The target is a DUF4402 domain-containing protein from Geomonas.

Target sequence: MRAHGLRATLGSAILALGCMTAATAFAAPTSVTKNQDFDFGRVVGGAGRSGTITVTPAGSRTYSGNVLPLGTTFTAARFTITGNVGKAYTLTLPANVNMNAGADQMTVTAITSSIPLTGIIPAGGAVSFSVGGTLNVGAAQRNAPYSGSMNISVK

Starting binder sequence: QSSSTITRSADGTITITGSPSVRVYNAADYARDLSGYSDEEIRRRIRALLRELGLDPKAVDNFELRRSLEGLLMFLAKEKAAQQ

In silico complex, binder last:
Amino acid sequence: MRAHGLRATLGSAILALGCMTAATAFAAPTSVTKNQDFDFGRVVGGAGRSGTITVTPAGSRTYSGNVLPLGTTFTAARFTITGNVGKAYTLTLPANVNMNAGADQMTVTAITSSIPLTGIIPAGGAVSFSVGGTLNVGAAQRNAPYSGSMNISVK
Amino acid sequence: QSSSTITRSADGTITITGSPSVRVYNAADYARDLSGYSDEEIRRRIRALLRELGLDPKAVDNFELRRSLEGLLMFLAKEKAAQQ
Repeated sequence: MRAHGLRATLGSAILALGCMTAATAFAAPTSVTKNQDFDFGRVVGGAGRSGTITVTPAGSRTYSGNVLPLGTTFTAARFTITGNVGKAYTLTLPANVNMNAGADQMTVTAITSSIPLTGIIPAGGAVSFSVGGTLNVGAAQRNAPYSGSMNISVK
Repeated sequence: QSSSTITRSADGTITITGSPSVRVYNAADYARDLSGYSDEEIRRRIRALLRELGLDPKAVDNFELRRSLEGLLMFLAKEKAAQQ
């Protein structure tokens, strides 16, 4: 008949331990750093026909249509996620980025990453990656420097 | 050191803003500067440019590319003069 008292005592202890473990859950990424802004370089276009420039996350560049790149200076964007080793991350990229020079606009599309959009924070607590995309140059694109805002999210 | 803005939301999402850039030259603006050049000289220089780009020199007769190549040719000439 003495076993009934011990069962009740053990039940209370188990609940207390469960509460402590639940309090330690937190987000895997703790920081993100921009190492390099995306730079399509210098391009010639806008002579009555449209074209594209594509920079891949691996750092290659292609072009199509009525657009020609100048020189060899260009780079994909580069970032570093820092976080808790072994925890998951989710990377969200914009579908489009507007590039502006006053009222004049182009878009960047087909925005891609060198790492999967979902994954695990590796040993060392950081993962670096590159972001590429396709610049769409209009048929009458104004002679100007263009810039935009590219929002990258991780959780 | 990053110059971008970092935003942290209550759900643990971290957002960073990059600043993508490009310098666009409108080929038509530079192609107007060719008024003093013969067609033979323009074609000769475009063929040389096409060879440097790894493209077929016969593309000098491609009307879709011709104006962009003229603009690029004149742009490169202007850049060379400015570097002297």

All structures and effects on binding described here were computed predictions, not measurements.

## Candidate 1: N26Q

Binder N26, in strand 3, lay against target G46 and N143 and hydrogen-bonded to the Q141 backbone. Built from the starting design, the N26Q variant was predicted to bind neither more strongly nor more weakly. The longer amide only grazed this patch and lost the hydrogen bond, apparently at little cost. The starting design remained the baseline.

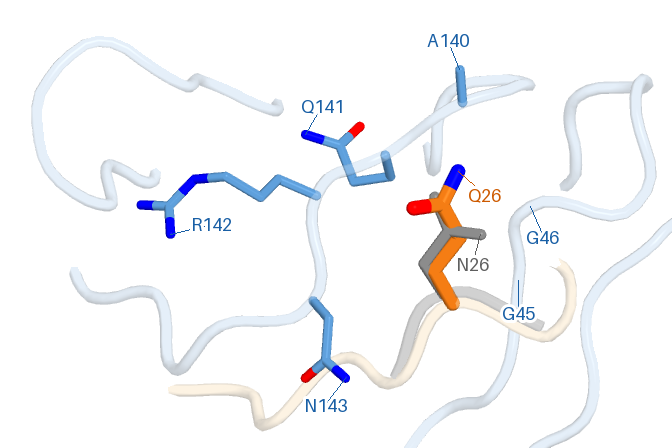
N26Q near target G46, Q141 and N143, with the old side chain in gray, the new one in orange and target residues in blue. Throughout, dashed lines are the polar contacts of just the one model drawn; the description keeps to bonds found in a majority of the models.

## Candidate 2: F75W

Binder F75, in helix 3, rested on target R42 and L70. With F75W, predicted binding was essentially unaffected. The larger ring found no steady contact, suggesting that this packing contributed little. The baseline stood.

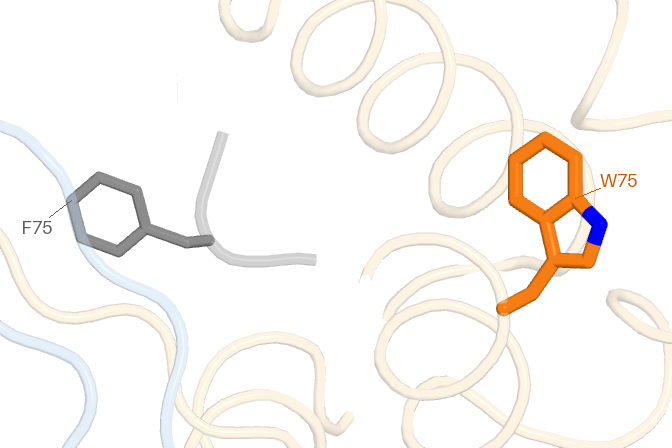
F75W, with the old binder overlaid on the new pose and no target residue close enough to draw.

## Candidate 3: T17Q

Binder T17, in strand 2, touched target S149 and hydrogen-bonded to N151. In predicted binding, T17Q matched the baseline and was not kept. Glutamine lost the bond to N151 but bonded to target S149 and, through its backbone, K34, probably an even exchange.

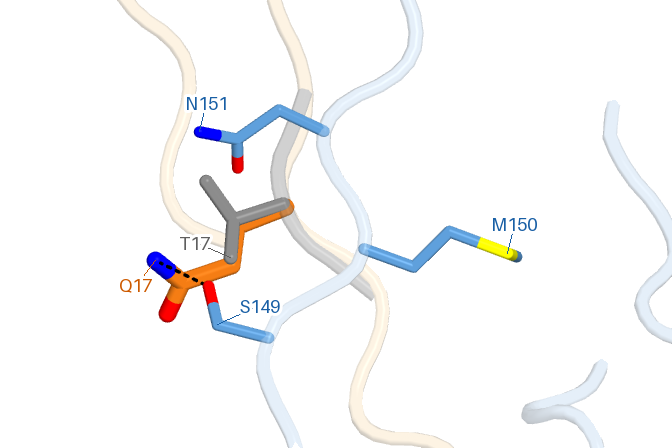
T17Q beside target S149, M150 and N151.

## Candidate 4: G18F and N26H

Binder G18, in strand 2, offered only a backbone hydrogen bond to target M150, while binder N26 met target G46, Q141 and N143. The predicted outlook for G18F with N26H was positive, and the pair became the baseline.

F18 kept the backbone bond and settled among target K34, F38, A77, F79, M150 and I152. H26 hydrogen-bonded to the target's G46 backbone. Filling a largely hydrophobic pocket that glycine had left empty was a plausible explanation, although neither substitution was tested alone.

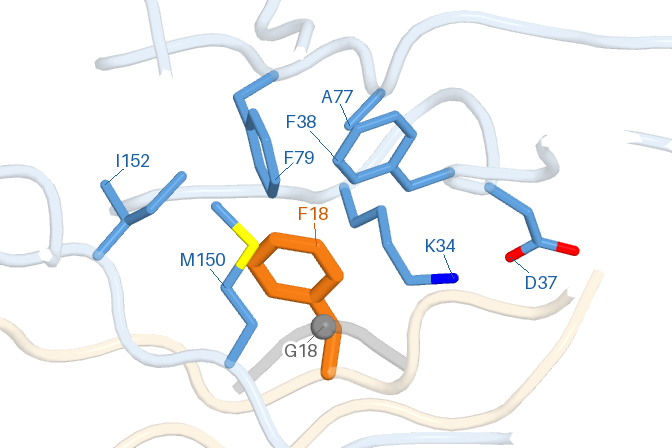
G18F among target K34, F38, A77, F79, M150 and I152.

## Candidate 5: E64Y

Binder E64, in a loop, had formed a salt bridge with target R49 at the start but had no stable partner in the current baseline. The E64Y variant was modelled as an equally strong binder and was not adopted. Tyrosine also stayed clear of the target, which probably explained the indifference.

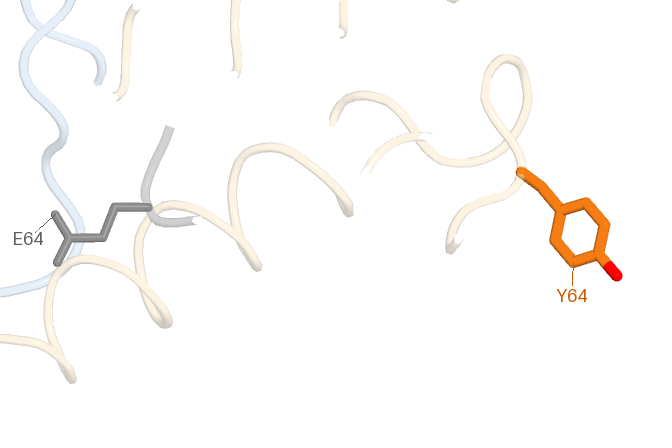
E64Y, with the old binder superimposed on the new pose and no target residue within drawing range.

## Candidate 6: S68D

Binder S68, in helix 3, made no consistent target contact in the baseline. S68D improved predicted binding and was carried forward.

Aspartate itself only brushed target A47. Elsewhere, binder Y30 gained packing and a hydrogen bond with target N143, and binder L55 reached target L70. The benefit may therefore have come indirectly, from how the binder's helical portion sat.

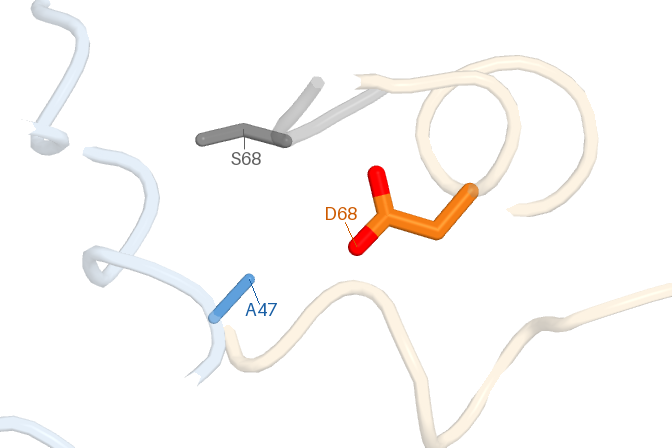
S68D near target A47, with the old binder overlaid on the new pose.

## Candidate 7: R23F and E79P

Binder R23, in strand 3, paired with the backbone of target G41 and V43, lay against R42, A144 and P145, and hydrogen-bonded to N143 and the A144 backbone. Binder E79, in helix 3, had no steady contact in this baseline. Together, R23F and E79P underperformed the baseline in predicted binding and were dropped.

Phenylalanine preserved the pairing and packing but could not supply arginine's side-chain hydrogen bonds. Proline, which can disrupt a helix, only skimmed target R49 and N66. Either could have been responsible.

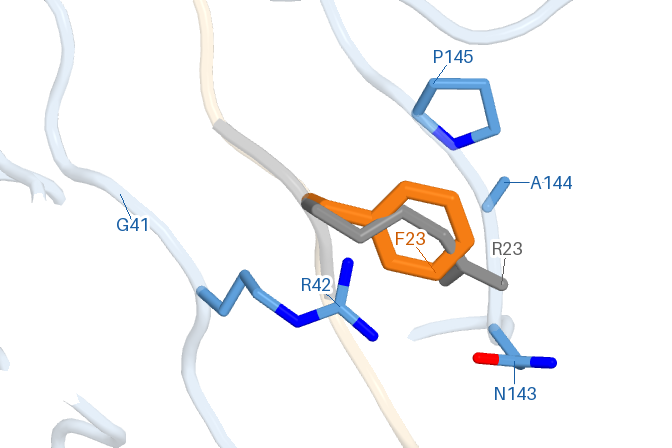
R23F with target G41, R42, N143, A144 and P145.

## Candidate 8: D11H and F63V

Of these binder loop residues, D11 had no lasting target contact and F63 leaned on target L68. The predicted outlook for D11H with F63V was negative, so the baseline stayed.

Neither new residue engaged the target, and binder V24 lost its packing against target M106 and Q141. Valine may have been too short to replace the ring, but its effect was not isolated.

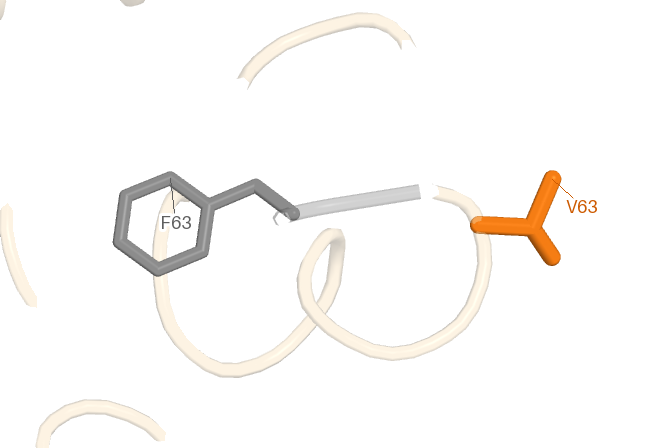
F63V, with the old binder overlaid on the new pose and no target residue near enough to show.

## Candidate 9: S4T and R66E

Binder S4, in a loop, grazed target K34, and binder R66, in helix 3, hydrogen-bonded to the backbone of target N66. The variant carrying S4T and R66E was predicted to bind more weakly than the baseline and was set aside.

T4 gained a hydrogen bond to target K34, but glutamate could not donate arginine's bond. Binder I16 also lost packing on target K34 and I152. These losses perhaps outweighed the gain.

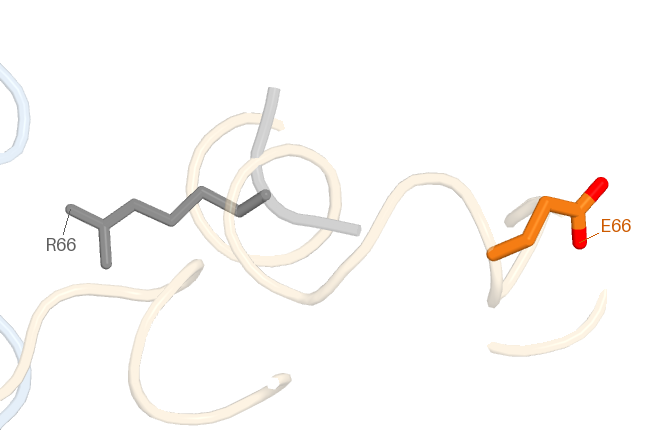
R66E, with the old binder superimposed on the new pose and no target residue close enough to draw.

## Candidate 10: D68R

Binder D68 sat in light contact with target A47. D68R gave poorer predicted binding, and aspartate was retained.

Arginine reached target Y63 and L68, but binder Y30 lost its hold on target N143, and binder L69 left target V44. The long, positive side chain may have undone the arrangement that aspartate favored.

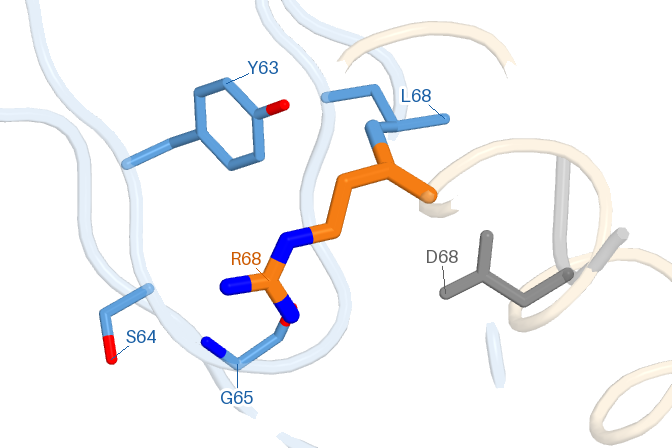
D68R near target Y63, S64, G65 and L68, with the old binder overlaid on the new pose.

## Candidate 11: V22K

Binder V22, in strand 3, nestled among target F40, V43, M99, L135 and Y146, and paired with the Y146 backbone. V22K matched the baseline in predicted binding and was not kept.

Lysine preserved the pairing but exchanged the hydrophobic packing for a salt bridge with target D39 and a hydrogen bond to the G41 backbone. These polar contacts seemed to compensate.

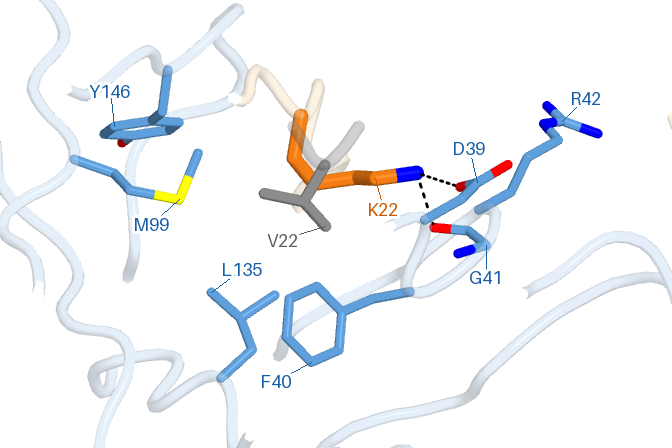
V22K with target D39, F40, G41, M99, L135 and Y146.

## Candidate 12: L69M

Binder L69, in helix 3, rested against target V44. The predicted outlook for L69M was negative, leaving the baseline unchanged.

Methionine made no stable contact, and the links from binder Y30 to target N143 and binder L55 to target L70 disappeared. Branched leucine may have seated the helix better than the more flexible methionine.

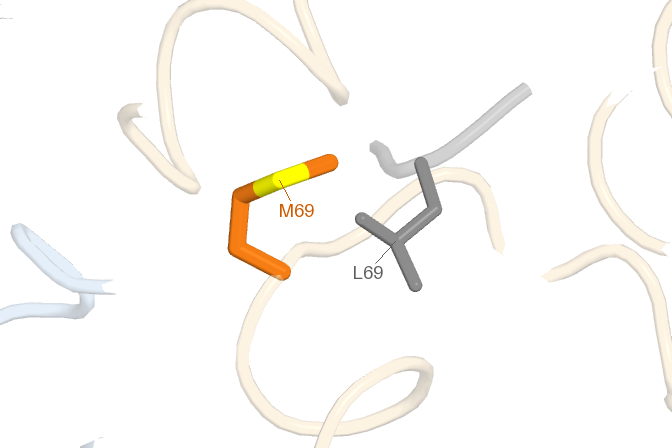
L69M, with the old binder overlaid on the new pose and no target residue within drawing range.

## Candidate 13: R23V and L55F

Binder R23 bridged the target segments around R42 and N143, while binder L55, in a loop, touched target L70 and G71. With R23V and L55F, the variant was modelled as a weaker binder than the baseline and was dropped.

Valine kept the strand pairing but packed only on target P145, and F55 found no steady partner. As with R23F, the arginine's hydrogen bonds were lost, suggesting that they mattered, though both tests included a second substitution.

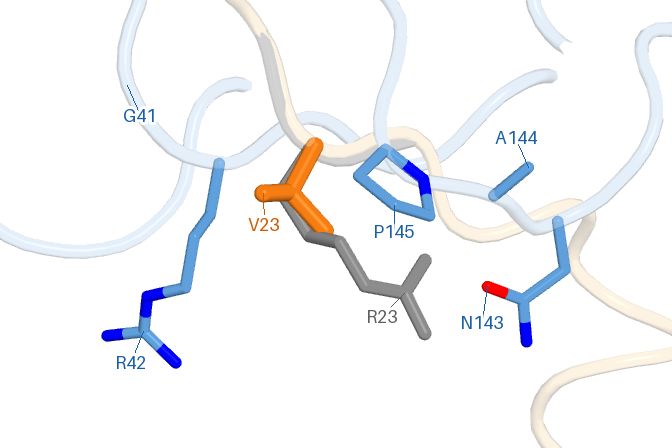
R23V with target G41, R42, N143, A144 and P145.

## Candidate 14: V22G and V24L

In strand 3, binder V22 occupied the hydrophobic site around target F40 and M99, and binder V24 contacted target V43, M106, Q141 and Y146. V22G with V24L reduced predicted binding, and the baseline held.

Both positions kept their backbone bonds, and L24 traded target V43 for G45 and V137. Glycine gave up valine's packing without the polar compensation that lysine had provided. That was a likely cause, although V24L could have contributed.

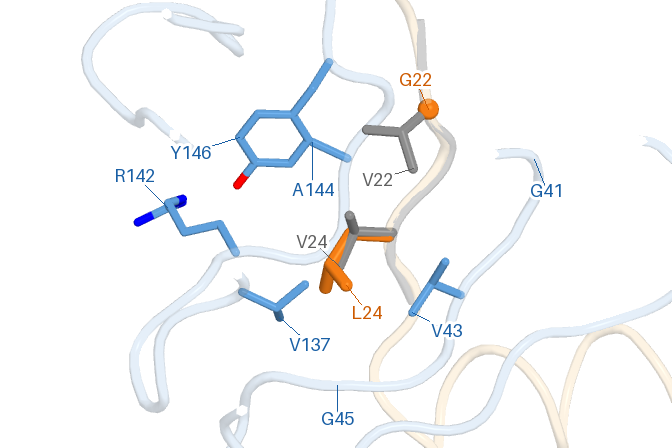
V24L and V22G near target V43, G45, V137, A144 and Y146.

## Candidate 15: R8Q and L76E

Binder R8, in strand 1, hydrogen-bonded to the backbone of target T30. Binder L76, in helix 3, lightly touched target R42 and L70. The combination of R8Q and L76E fell short of the baseline in predicted binding and was not adopted.

E76 formed a salt bridge with target R42 and packed against L70, but the shorter Q8 lost its contact. The new bridge apparently could not offset that loss or the removal of a hydrophobic helix residue.

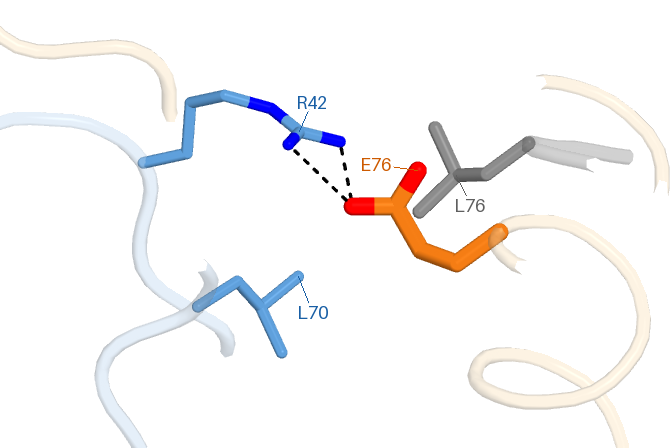
L76E beside target R42 and L70.

## Candidate 16: A27L

Binder A27, in the loop just after strand 3, made only glancing contact with target V44. The predicted outlook for A27L was strongly positive, and it became the baseline.

Leucine packed against target V44 and G45 and made a backbone hydrogen bond with G45. Binder Y25 also settled on target V44, while binder L69 and L72 left it, and binder D29 bonded to target N143. The larger hydrophobic side chain probably secured the end of the paired strand by covering V44 directly.

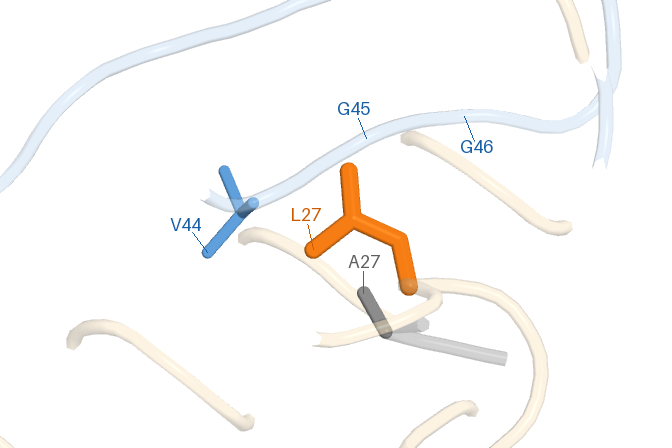
A27L beside target V44, G45 and G46.

## Candidate 17: Y25W and H26S

In strand 3, binder Y25 hydrogen-bonded to target R42, packed on R42 and V44, and paired with the V43 and G45 backbone. Binder H26 lay against target A47, A140 and N143. The variant with Y25W and H26S was predicted to bind far more weakly than the baseline and was discarded.

Tryptophan, lacking tyrosine's hydroxyl, lost target R42 while keeping V44 and the pairing. Serine bonded to the target's Q141 backbone and still touched N143, but no longer covered A47 or A140. Either loss could have driven the decline.

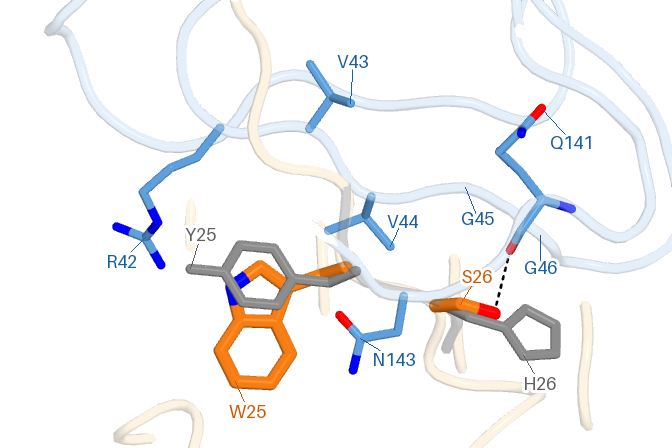
Y25W and H26S near target R42, V44, G45, Q141 and N143.

## Candidate 18: E79D

In this baseline, binder E79 formed a salt bridge from helix 3 to target R42. E79D gave much poorer predicted binding, so glutamate stayed.

Aspartate kept the charge but made no steady contact, probably because it was a methylene too short. Binder L65 also lost its packing on target A47.

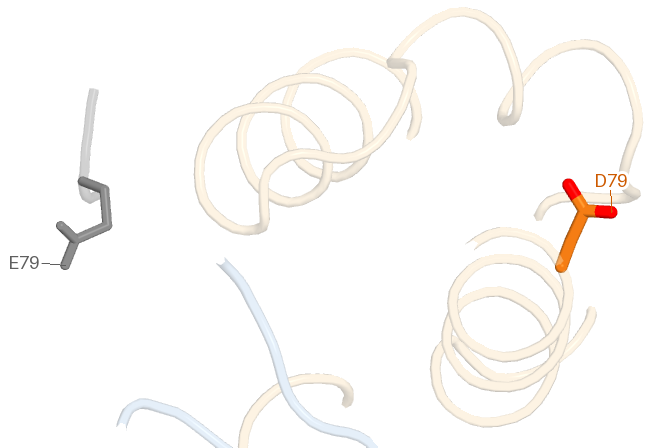
E79D, with the old binder overlaid on the new pose and no target residue close enough to draw.

## What the predictions favor

The best design was candidate 16, carrying G18F, N26H, A27L and S68D. It was predicted to bind far better than the starting design, with a confidently modelled interface.

Final binder sequence: QSSSTITRSADGTITITFSPSVRVYHLADYARDLSGYSDEEIRRRIRALLRELGLDPKAVDNFELRRDLEGLLMFLAKEKAAQQ

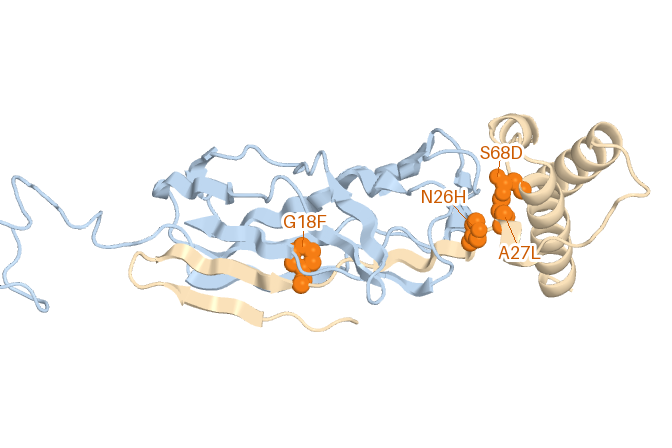
The final complex, with the target in pale blue, the binder in pale orange and side chains that differ from the start as orange spheres.

The models favored a binder whose strands 2 and 3 paired with the target's backbone along G148–V154, F38–G45 and A144–Y146. Binder I14, I16, F18, P20, V22 and V24 supplied the hydrophobic face, with the aromatic F18 filling the pocket around target F38 and F79. Leucine at binder position 27, covering target V44, gave the largest predicted gain. Position 22 accepted valine or a lysine able to reach target D39.

Around target R42 and N143, the predictions favored polar side chains with sufficient reach: arginine at binder position 23, tyrosine at 25 and glutamate, rather than aspartate, at 79. Binder H26 covered the neighboring loops, and aspartate was preferred to serine or arginine at binder position 68. Binder positions 17, 64 and 75 tolerated the substitutions tried.

The predictions argued against E79D, D68R and L69M individually. On the less certain evidence of paired substitutions, they also disfavored glycine at 22, hydrophobic residues at 23, Y25W with H26S, and replacing binder R8, F63 or R66. Most weaker candidates lost the hydrogen bond from binder Y30 to target N143, making it a contact worth preserving, though it was never shown to be the cause.